Researcher: The target is an SH3 domain-containing protein from Pseudomonas.

Target sequence: MIKLILLLSFFFGSTAFASNEKCSNVGLREAYKSMSTNGLDICFAYTKADVRAEKKLSSDPDEISLYSVASSKKPKLIFQFPYAGTEGTITDAFFFTVEGEFEETLFVIHRMEAPKSWDSVSDIYSVSVFRWEGDTLLPDQKRTRFFDIGGDTADEHGKPTYMYPYKDKKSIETAIASPLFHTVVADEKVTGTIMEKTFLHGGGSEPLPEYSNKMYLIKGDRVLVEDTTAGWCRVLYQTKVKIIKKWAQCKSINFSVIR

Starting minibinder: MDEKEKKKLEIVKKVLESLKELTKDYTKMEFIRNDERIFMVELSKKDKKGEKRLRIGIIGLPSSSSGYLPVYVYLDDGTKSSYEVKRS

Predicted starting complex, target first:
């Protein structure tokens, strides 16, 4: 008469990794919530700042570093986020599959808060991009340059002069869907049409922040864009006699769809 | 020295001149971190109690219009300050 119920309990306790616990279990102090993909944990950790080792000060703020952690438990350093004497904050991190690609791409937004003493520059954002190479997650230098680093700026009279465009996930997703992203990252030029009066600025491989040329383009002008960084576009404009190469803010340019 | 390092030295020179009230008595300068957009220098001097250090973190924004460089400064004792330095 009845009652040895051997509990045929299906204990499939999924030992799903608690993302935070795996990173801390290997000794990392988490700076942001971890992510899991393809059997790896992606960990954001406070680490001692990588300044020259013999000159470390006990008062140095930590930096933030990115690690991968596999089932073998040894953390592998992937990247050190921007550091100028403050650790900053990771404000967002996400995987996204760029259209036409099979592998997902990691995007990370790092912010350095502006202290009250800065009147002309806002919070500084940087966007770092990472790609898979086999089972290894690596910095993508070309895609990172597309977004780069920036903040909003104002002139000596407090007039706004530039807004950094890539402060959140939505702005990044919009950018990676654009012809500008696909073409210029592939070392190709993209045709654009000027949508409003926009001044041209000097500089070679980088925009020159203190140089303002009085030359400008107007609505309807056609340009080729050969490079971009932080919302600045390196434009080529054909005049009757020469090609002008200058920097313009990308926000004033509408891009045609190109193969 | 390549063109990027030459530009960084020019930026450091402008920062040191702008902050000369803080930096004038220091005799040595070294880069202690040297990233693409962000870099740090350390100034040092010797006095009667040993070596004194001042660190400067510089953010090289690719911005064309304001021409200001965000700067952090901190000392041996952990005292921190921050500045905007005109790039031109």
């Amino acid at each position: 008469m009845i009652k040895l119920i051997l509990l045929l309990s299906f204990f499939f306790g999924s030992t799903a990794f608690a993302s935070n616990e795996k990173c801390s279990n290997v000794g990392l102090r988490e700076a942001y919530k971890s992510m899991s993909t393809n059997g790896l944990d992606i960990c954001f950790a406070y680490t001692k700042a990588d300044v020259r080792a013999e000159k470390k000060l006990s008062s140095d703020p930590d930096e933030i570093s990115l690690y991968s952690v596999a089932s073998s438990k040894k953390p592998k350093l992937i990247f050190q986020f921007p550091y100028a004497g403050t650790e900053g904050t990771i404000t967002d991190a996400f995987f996204f599959t760029v259209e036409g690609e099979f592998e997902e791409t990691l995007f990370v937004i790092h912010r350095m808060e502006a202290p009250k003493s800065w009147d002309s520059v806002s919070d500084i954002y940087s966007v770092s991009v990472f790609r898979w190479e086999g089972d290894t997650l690596l910095p993508d230098q070309k895609r990172t340059r597309f977004f780069d680093i920036g903040g909003d700026t104002a002139d000596e009279h407090g007039k706004p002069t530039y807004m950094y465009p890539y402060k959140d996930k939505k702005s990044i997703e919009t950018a990676i869907a654009s012809p500008l992203f696909h073409t210029v990252v592939a070392d190709e030029k993209v045709t654009g049409t000027i949508m409003e009066k926009t001044f041209l600025h000097g500089g070679g491989s980088e925009p020159l922040p203190e140089y303002s040329n009085k030359m400008y383009l107007i609505k309807g002008d056609r340009v080729l864009v050969e490079d971009t960084t932080a919302g600045w576009c390196r434009v080529l404009y054909q005049t009757k006699v020469k090609i002008i190469k200058k920097w313009a803010q990308c926000k004033s340019i509408n891009f045609s769809v190109i193969r | 020295m390549d063109e990027k390092e030459k530009k960084k030295l020019e930026i450091v020179k402008k920062v040191l001149e702008s902050l000369k009230e803080l930096t004038k008595d220091y005799t040595k300068m070294e880069f202690i971190r040297n990233d693409e957009r962000i870099f740090m220098v350390e100034l040092s001097k010797k006095d009667k109690k040993g070596e004194k250090r001042l660190r400067i973190g510089i953010i090289g924004l690719p911005s064309s219009s304001s021409g200001y460089l965000p700067v952090y400064v901190y000392l041996d004792d952990g005292t921190k300050s921050s500045y905007e330095v005109k790039r031109s």

Modeller: Every structure and binding outcome here is a computational prediction, and none is an experimental measurement.

Researcher: If E84->I were the only difference from the starting binder, would predicted binding remain the same?

Modeller: Yes, about the same, so the start remains the running best. In the binder's fifth strand, E84 hydrogen-bonds to the target's S120 and to the backbone from D119 to V121. Isoleucine gives up those bonds and rests against target W118 and V121, where nonpolar contact may offset the loss.

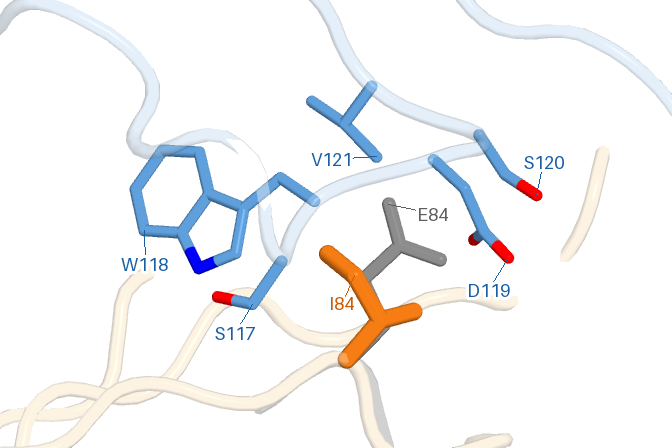
E84->I beside target S117 to V121, with the old side chain gray, the new one orange and target residues blue. These views use one predicted model apiece and draw its polar contacts as dashes; the text counts only contacts that most of the models share.

Researcher: Is the I38->T variant predicted to improve on the running best?

Modeller: Yes, it is an improvement, and T38 is carried forward. In the second strand, I38 lies against target P82, A84, M112 and I149. The smaller threonine contacts target Y83 and A84 and hydrogen-bonds to that tyrosine's backbone, so its hydroxyl probably suits this spot. Binder S63, S64 and S65 also gain contacts with target P209, P207 and T153, respectively, which may contribute.

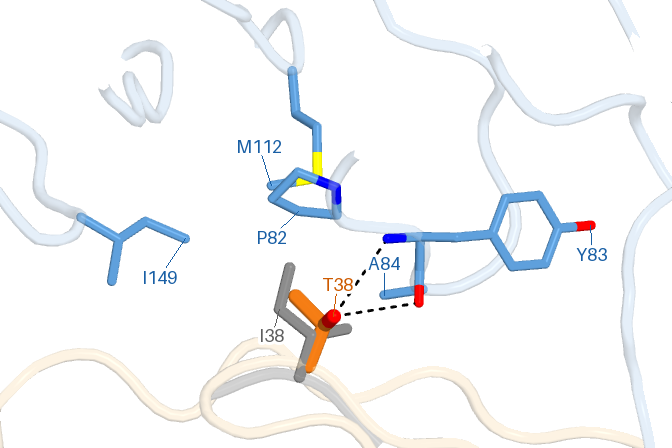
I38->T among target P82, Y83, A84, M112 and I149.

Researcher: If the binder carried Y68->F, would its modelled binding get stronger?

Modeller: No, it would stay about the same, and Y68 is kept. Either ring at this fourth-strand position meets target S120, and phenylalanine also reaches target E156, while contacts around binder S63 and S64 rearrange. The tyrosine hydroxyl appears to add little.

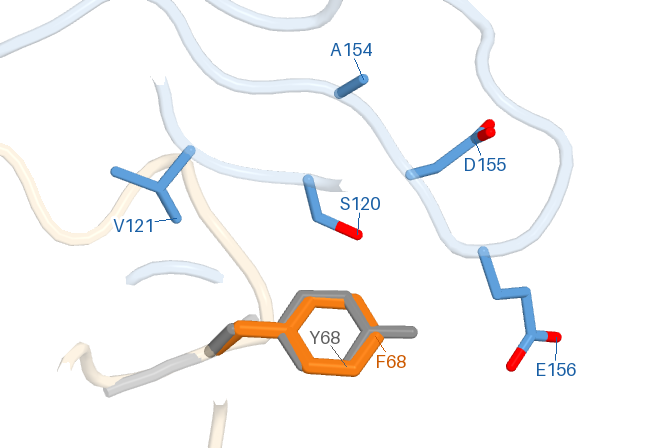
Y68->F near target S120, V121 and E156.

Researcher: Would you expect V71->Y to loosen the binder's hold?

Modeller: Yes, the predicted hold loosens greatly, so V71 stays. This fourth-strand valine only grazes target W118. The tyrosine variant has no reliable placement on the target, so there are no new contacts to explain the loss. The large ring may disturb the binder's own packing.

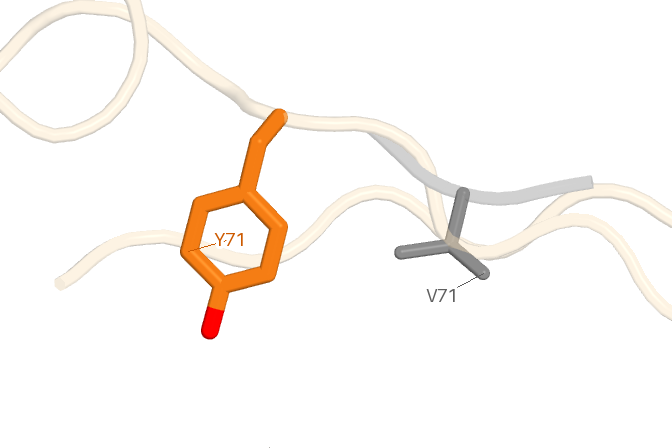
V71->Y, with the variant laid onto the earlier design's pose and no target residue close enough to draw.

Researcher: With L61->F as the only difference, would computed binding remain the same?

Modeller: Yes, roughly, and L61 is retained. Both side chains at this loop position lean on target I124, I149 and G150, which suggests the patch accepts either hydrophobic shape. Elsewhere, binder R87 takes over from S63 against target P209, and binder S65 loses contact with target T153 and Y162.

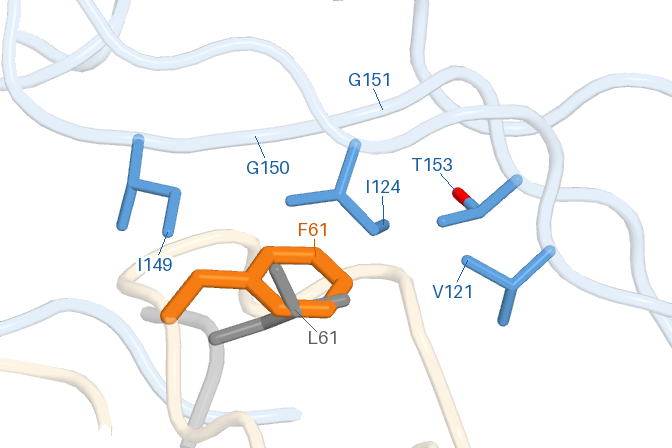
L61->F beside target I124, I149 and G150.

Researcher: Is the E84->R variant predicted to be an improvement on the running best?

Modeller: No, a step backward, so E84 stays. Arginine contacts target W118 and V121 and still hydrogen-bonds to S120, but lacks glutamate's bonds to that loop's backbone. Binder S82 also loses its backbone bond to target S117. A positive side chain may suit the loop poorly, since isoleucine gives up glutamate's bonds without a clear cost.

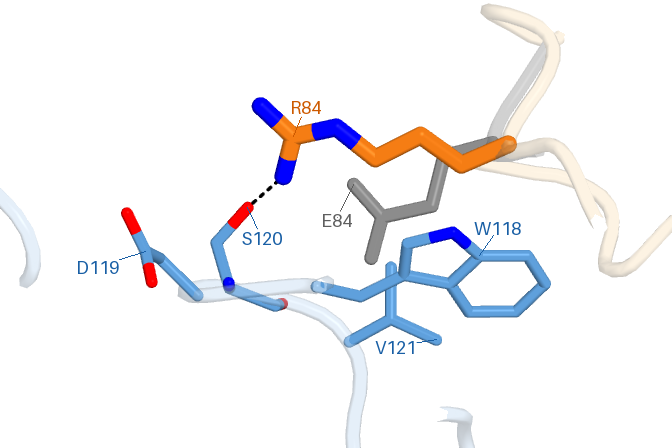
E84->R next to target W118, D119, S120 and V121.

Researcher: If the binder carried L61->N and Y83->I, would predicted binding get stronger?

Modeller: No, it would weaken instead, and neither is kept. Asparagine leaves the patch that leucine covers at target I124, I149 and G150. Binder position 83, in the fifth strand, keeps its backbone hydrogen bond to target W118, while binder R37 trades its salt bridges for hydrogen bonds. Lost hydrophobic contact is a plausible cause, though neither replacement is isolated.

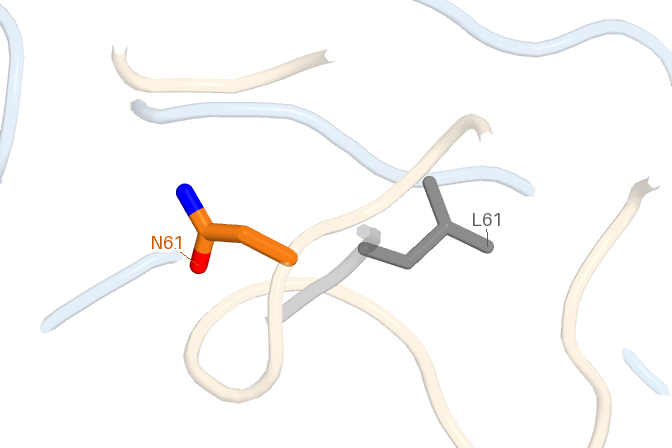
L61->N, with the old binder laid onto the new pose and no target residue near enough to draw.

Researcher: Would you expect R37->K with L75->I to loosen the hold?

Modeller: Yes, the modelled hold loosens sharply, and both are dropped. From a binder loop, R37 forms salt bridges with target D148 and E206. Lysine retains the D148 bridge but loses E206, perhaps because it lacks arginine's broad charged group. In the fourth strand, L75 skims target S59, whereas isoleucine makes no lasting contact. The whole binder also shifts, and the two replacements' effects cannot be separated.

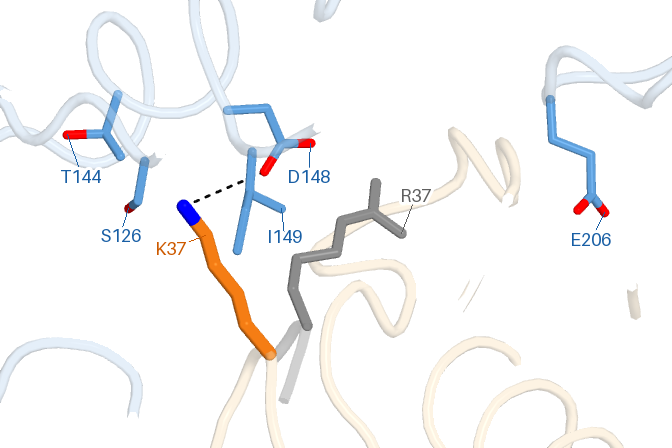
R37->K near target D148, I149 and E206.

Researcher: If Y68->K were the only difference from the running best, would predicted binding remain the same?

Modeller: Yes, about the same, so Y68 remains. Tyrosine rests on target S120, while lysine only brushes target D119 and S120. Together with the phenylalanine variant, this suggests that the interface depends little on a ring here.

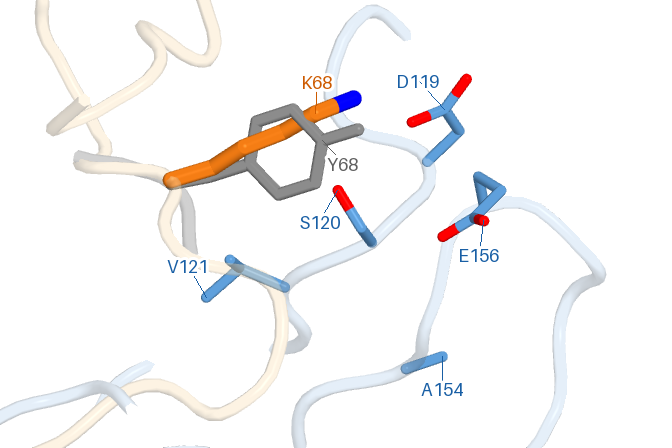
Y68->K near target D119, S120 and E156.

Researcher: Is the variant with S65->Y and D76->W predicted to be an improvement?

Modeller: No, a large step backward, and neither is carried forward. Both sit in binder loops. S65 makes a backbone hydrogen bond to target T153 and touches Y162, while binder D76 lies at the fringe of target L57 and S59. The variant cannot be placed reliably, so crowding by either large ring is only a guess.

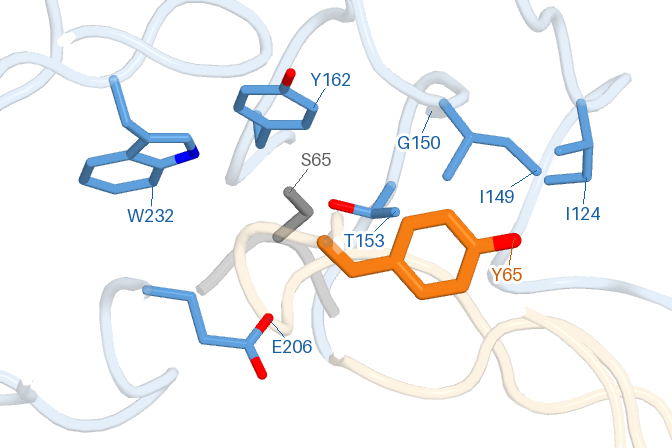
S65->Y near target T153, Y162 and W232, with the variant laid onto the earlier design's pose.

Researcher: If the binder carried D76->Y alone, would its computed binding get stronger?

Modeller: No, it would weaken, so D76 stays. Tyrosine replaces aspartate's faint contacts with a hydrogen bond to target D60, but the binder shifts. It gains salt bridges to target K55, while binder I32 loses its packing against target V51 and R52. The rearrangement seems to cost more than the new bonds provide.

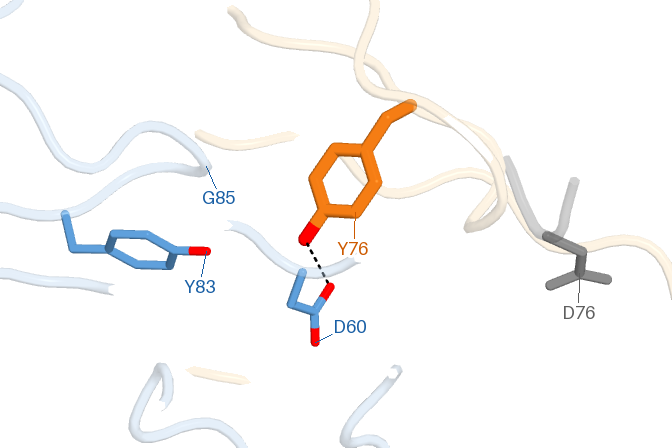
D76->Y near target D60, Y83 and G85, with the old binder laid onto the new pose.

Researcher: Would you expect R33->Q with S64->I to loosen the hold?

Modeller: Yes, the predicted hold is far looser, and both are discarded. In the first strand, R33 forms a salt bridge with target E63 and lies against target Y83, and neutral glutamine scarcely reaches either. Binder S64 shares a backbone hydrogen bond with target P207 and nestles against L208 and W232, whereas isoleucine only hovers near another patch, around target I149. Either loss could matter.

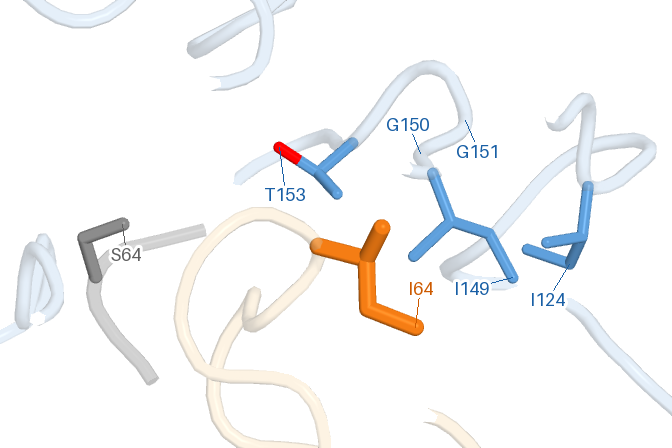
S64->I near target I124, I149 and T153, with the old binder laid onto the new pose.

Researcher: If M40->L and S63->P were the only differences, would modelled binding remain the same?

Modeller: No, it would increase, and both join T38 in the running best. In the second strand, M40 spans target Y83, A84 and G85, while leucine touches only that tyrosine. In the binder loop, proline keeps serine's contact with target P209 and adds E206. Binder I32 loses its contacts with target V51 and R52. Proline may steady the loop, but neither replacement can be credited alone.

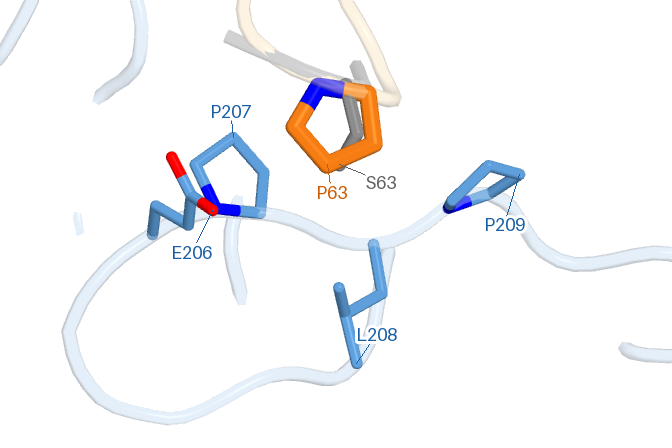
S63->P beside target E206, P207, L208 and P209.

Researcher: Is the variant with D35->N and S64->P predicted to improve on this running best?

Modeller: No, a step backward, so neither is kept. Binder loop position 35 has no persistent target contact in either form. S64 hydrogen-bonds to the backbone of target P207 and L208. Proline touches a wider surface, including target H201 and P209, but cannot donate those bonds. That may explain the decline, although binder K86 also loses its salt bridge to target E156, and D35->N could contribute.

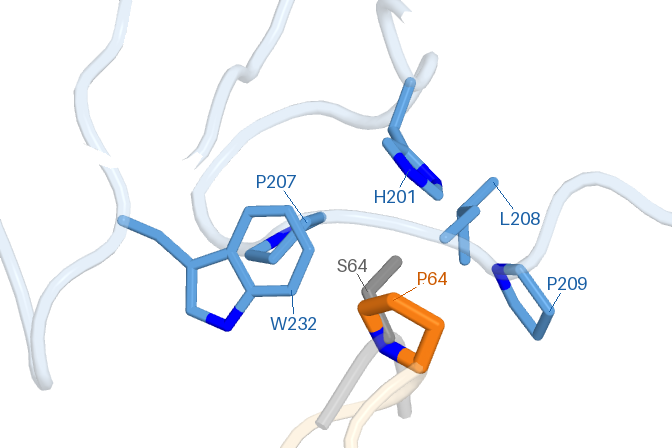
S64->P among target H201, P207, L208, P209 and W232.

Researcher: If the binder carried Y72->F, would predicted binding get stronger?

Modeller: No, it would stay about the same, and Y72 is retained. Both rings at this fourth-strand position sit against target T86 and W118. Phenylalanine loses the hydrogen bond to the backbone of target E113 and picks up P115, so that bond appears dispensable or compensated.

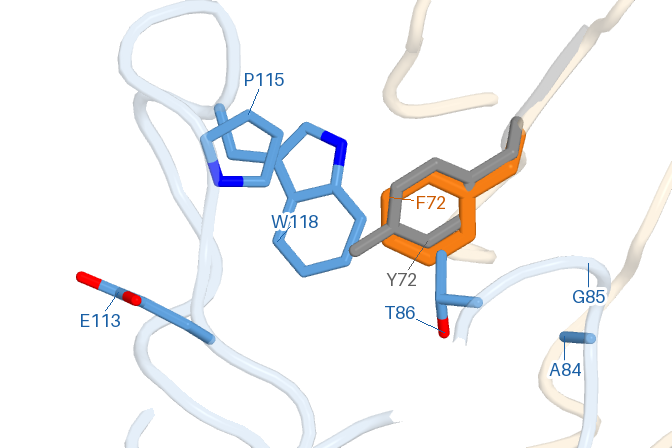
Y72->F among target T86, E113, P115 and W118.

Researcher: Would you expect P70->I to loosen the hold?

Modeller: Yes, the computed hold loosens a great deal, so P70 stays. This fourth-strand proline fits against target W118 and V121. Isoleucine keeps those contacts and adds target I124, so local contacts do not explain the result. Binder S64 loses its bonds to the backbone of target P207 and L208, hinting that proline helps position the nearby loop.

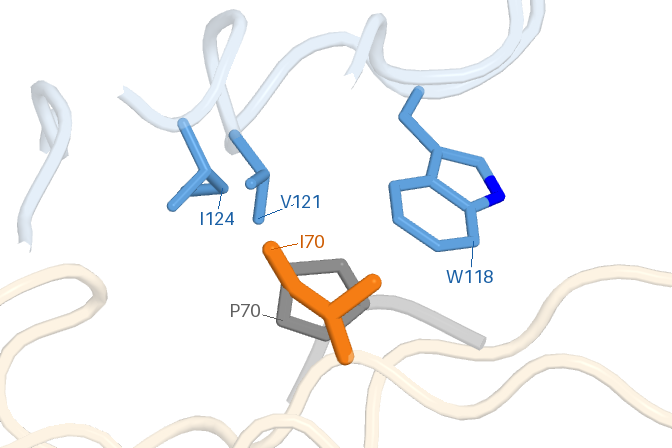
P70->I beside target W118, V121 and I124.

Researcher: If E84->M were the only difference from the running best, would predicted binding remain the same?

Modeller: No, it would decrease steeply, and E84 is kept. Methionine touches target W118 and V121 without glutamate's hydrogen bonds, and binder S64 again loses its bonds to target P207 and L208. Isoleucine makes similar local contacts at no clear cost in the starting binder, so side-chain shape or the intervening replacements may account for the difference.

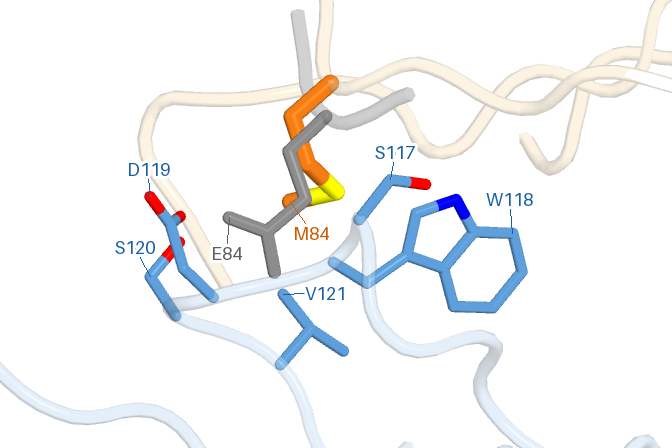
E84->M alongside target S117 to V121.

Researcher: Which design is best overall?

Modeller: The one carrying I38->T, M40->L and S63->P. It is predicted to bind better than the start, and its interface is modelled with confidence.

Final sequence: MDEKEKKKLEIVKKVLESLKELTKDYTKMEFIRNDERTFLVELSKKDKKGEKRLRIGIIGLPPSSSGYLPVYVYLDDGTKSSYEVKRS

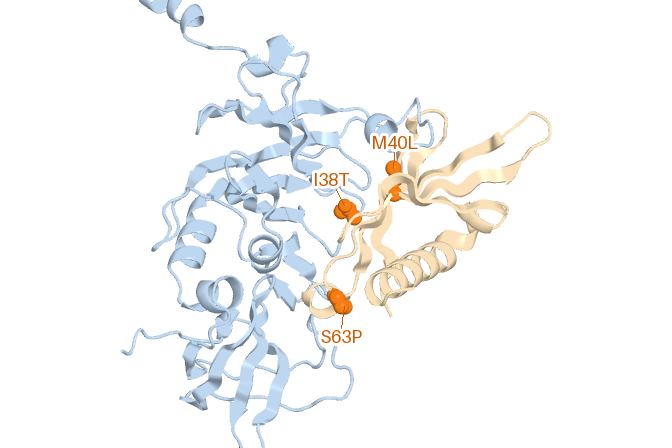
The final complex, with the target pale blue, the binder pale orange and the side chains from I38->T, M40->L and S63->P as orange spheres.

Researcher: What does this target want from a binder?

Modeller: The predictions favor a small hydrogen-bonding threonine at binder position 38, beside the backbone of target Y83, and leucine at 40 together with proline at 63. They favor keeping binder P70 against target W118 and V121, and binder E84 against the backbone of target D119 to V121. Paired replacements suggest, less directly, keeping arginines at binder 33 and 37 for target E63, D148 and E206, a hydrophobic residue at binder 61 for target I124 and I149, and small hydrogen-bonding serines at binder 64 and 65.

On the binder, position 68 tolerates phenylalanine or lysine, and 61 and 72 accept phenylalanine. The predictions disfavor tyrosine at 71 or 76, isoleucine at 70, and arginine or methionine at 84. They tend to favor preserving the fit across the whole interface over adding a local contact that unsettles it.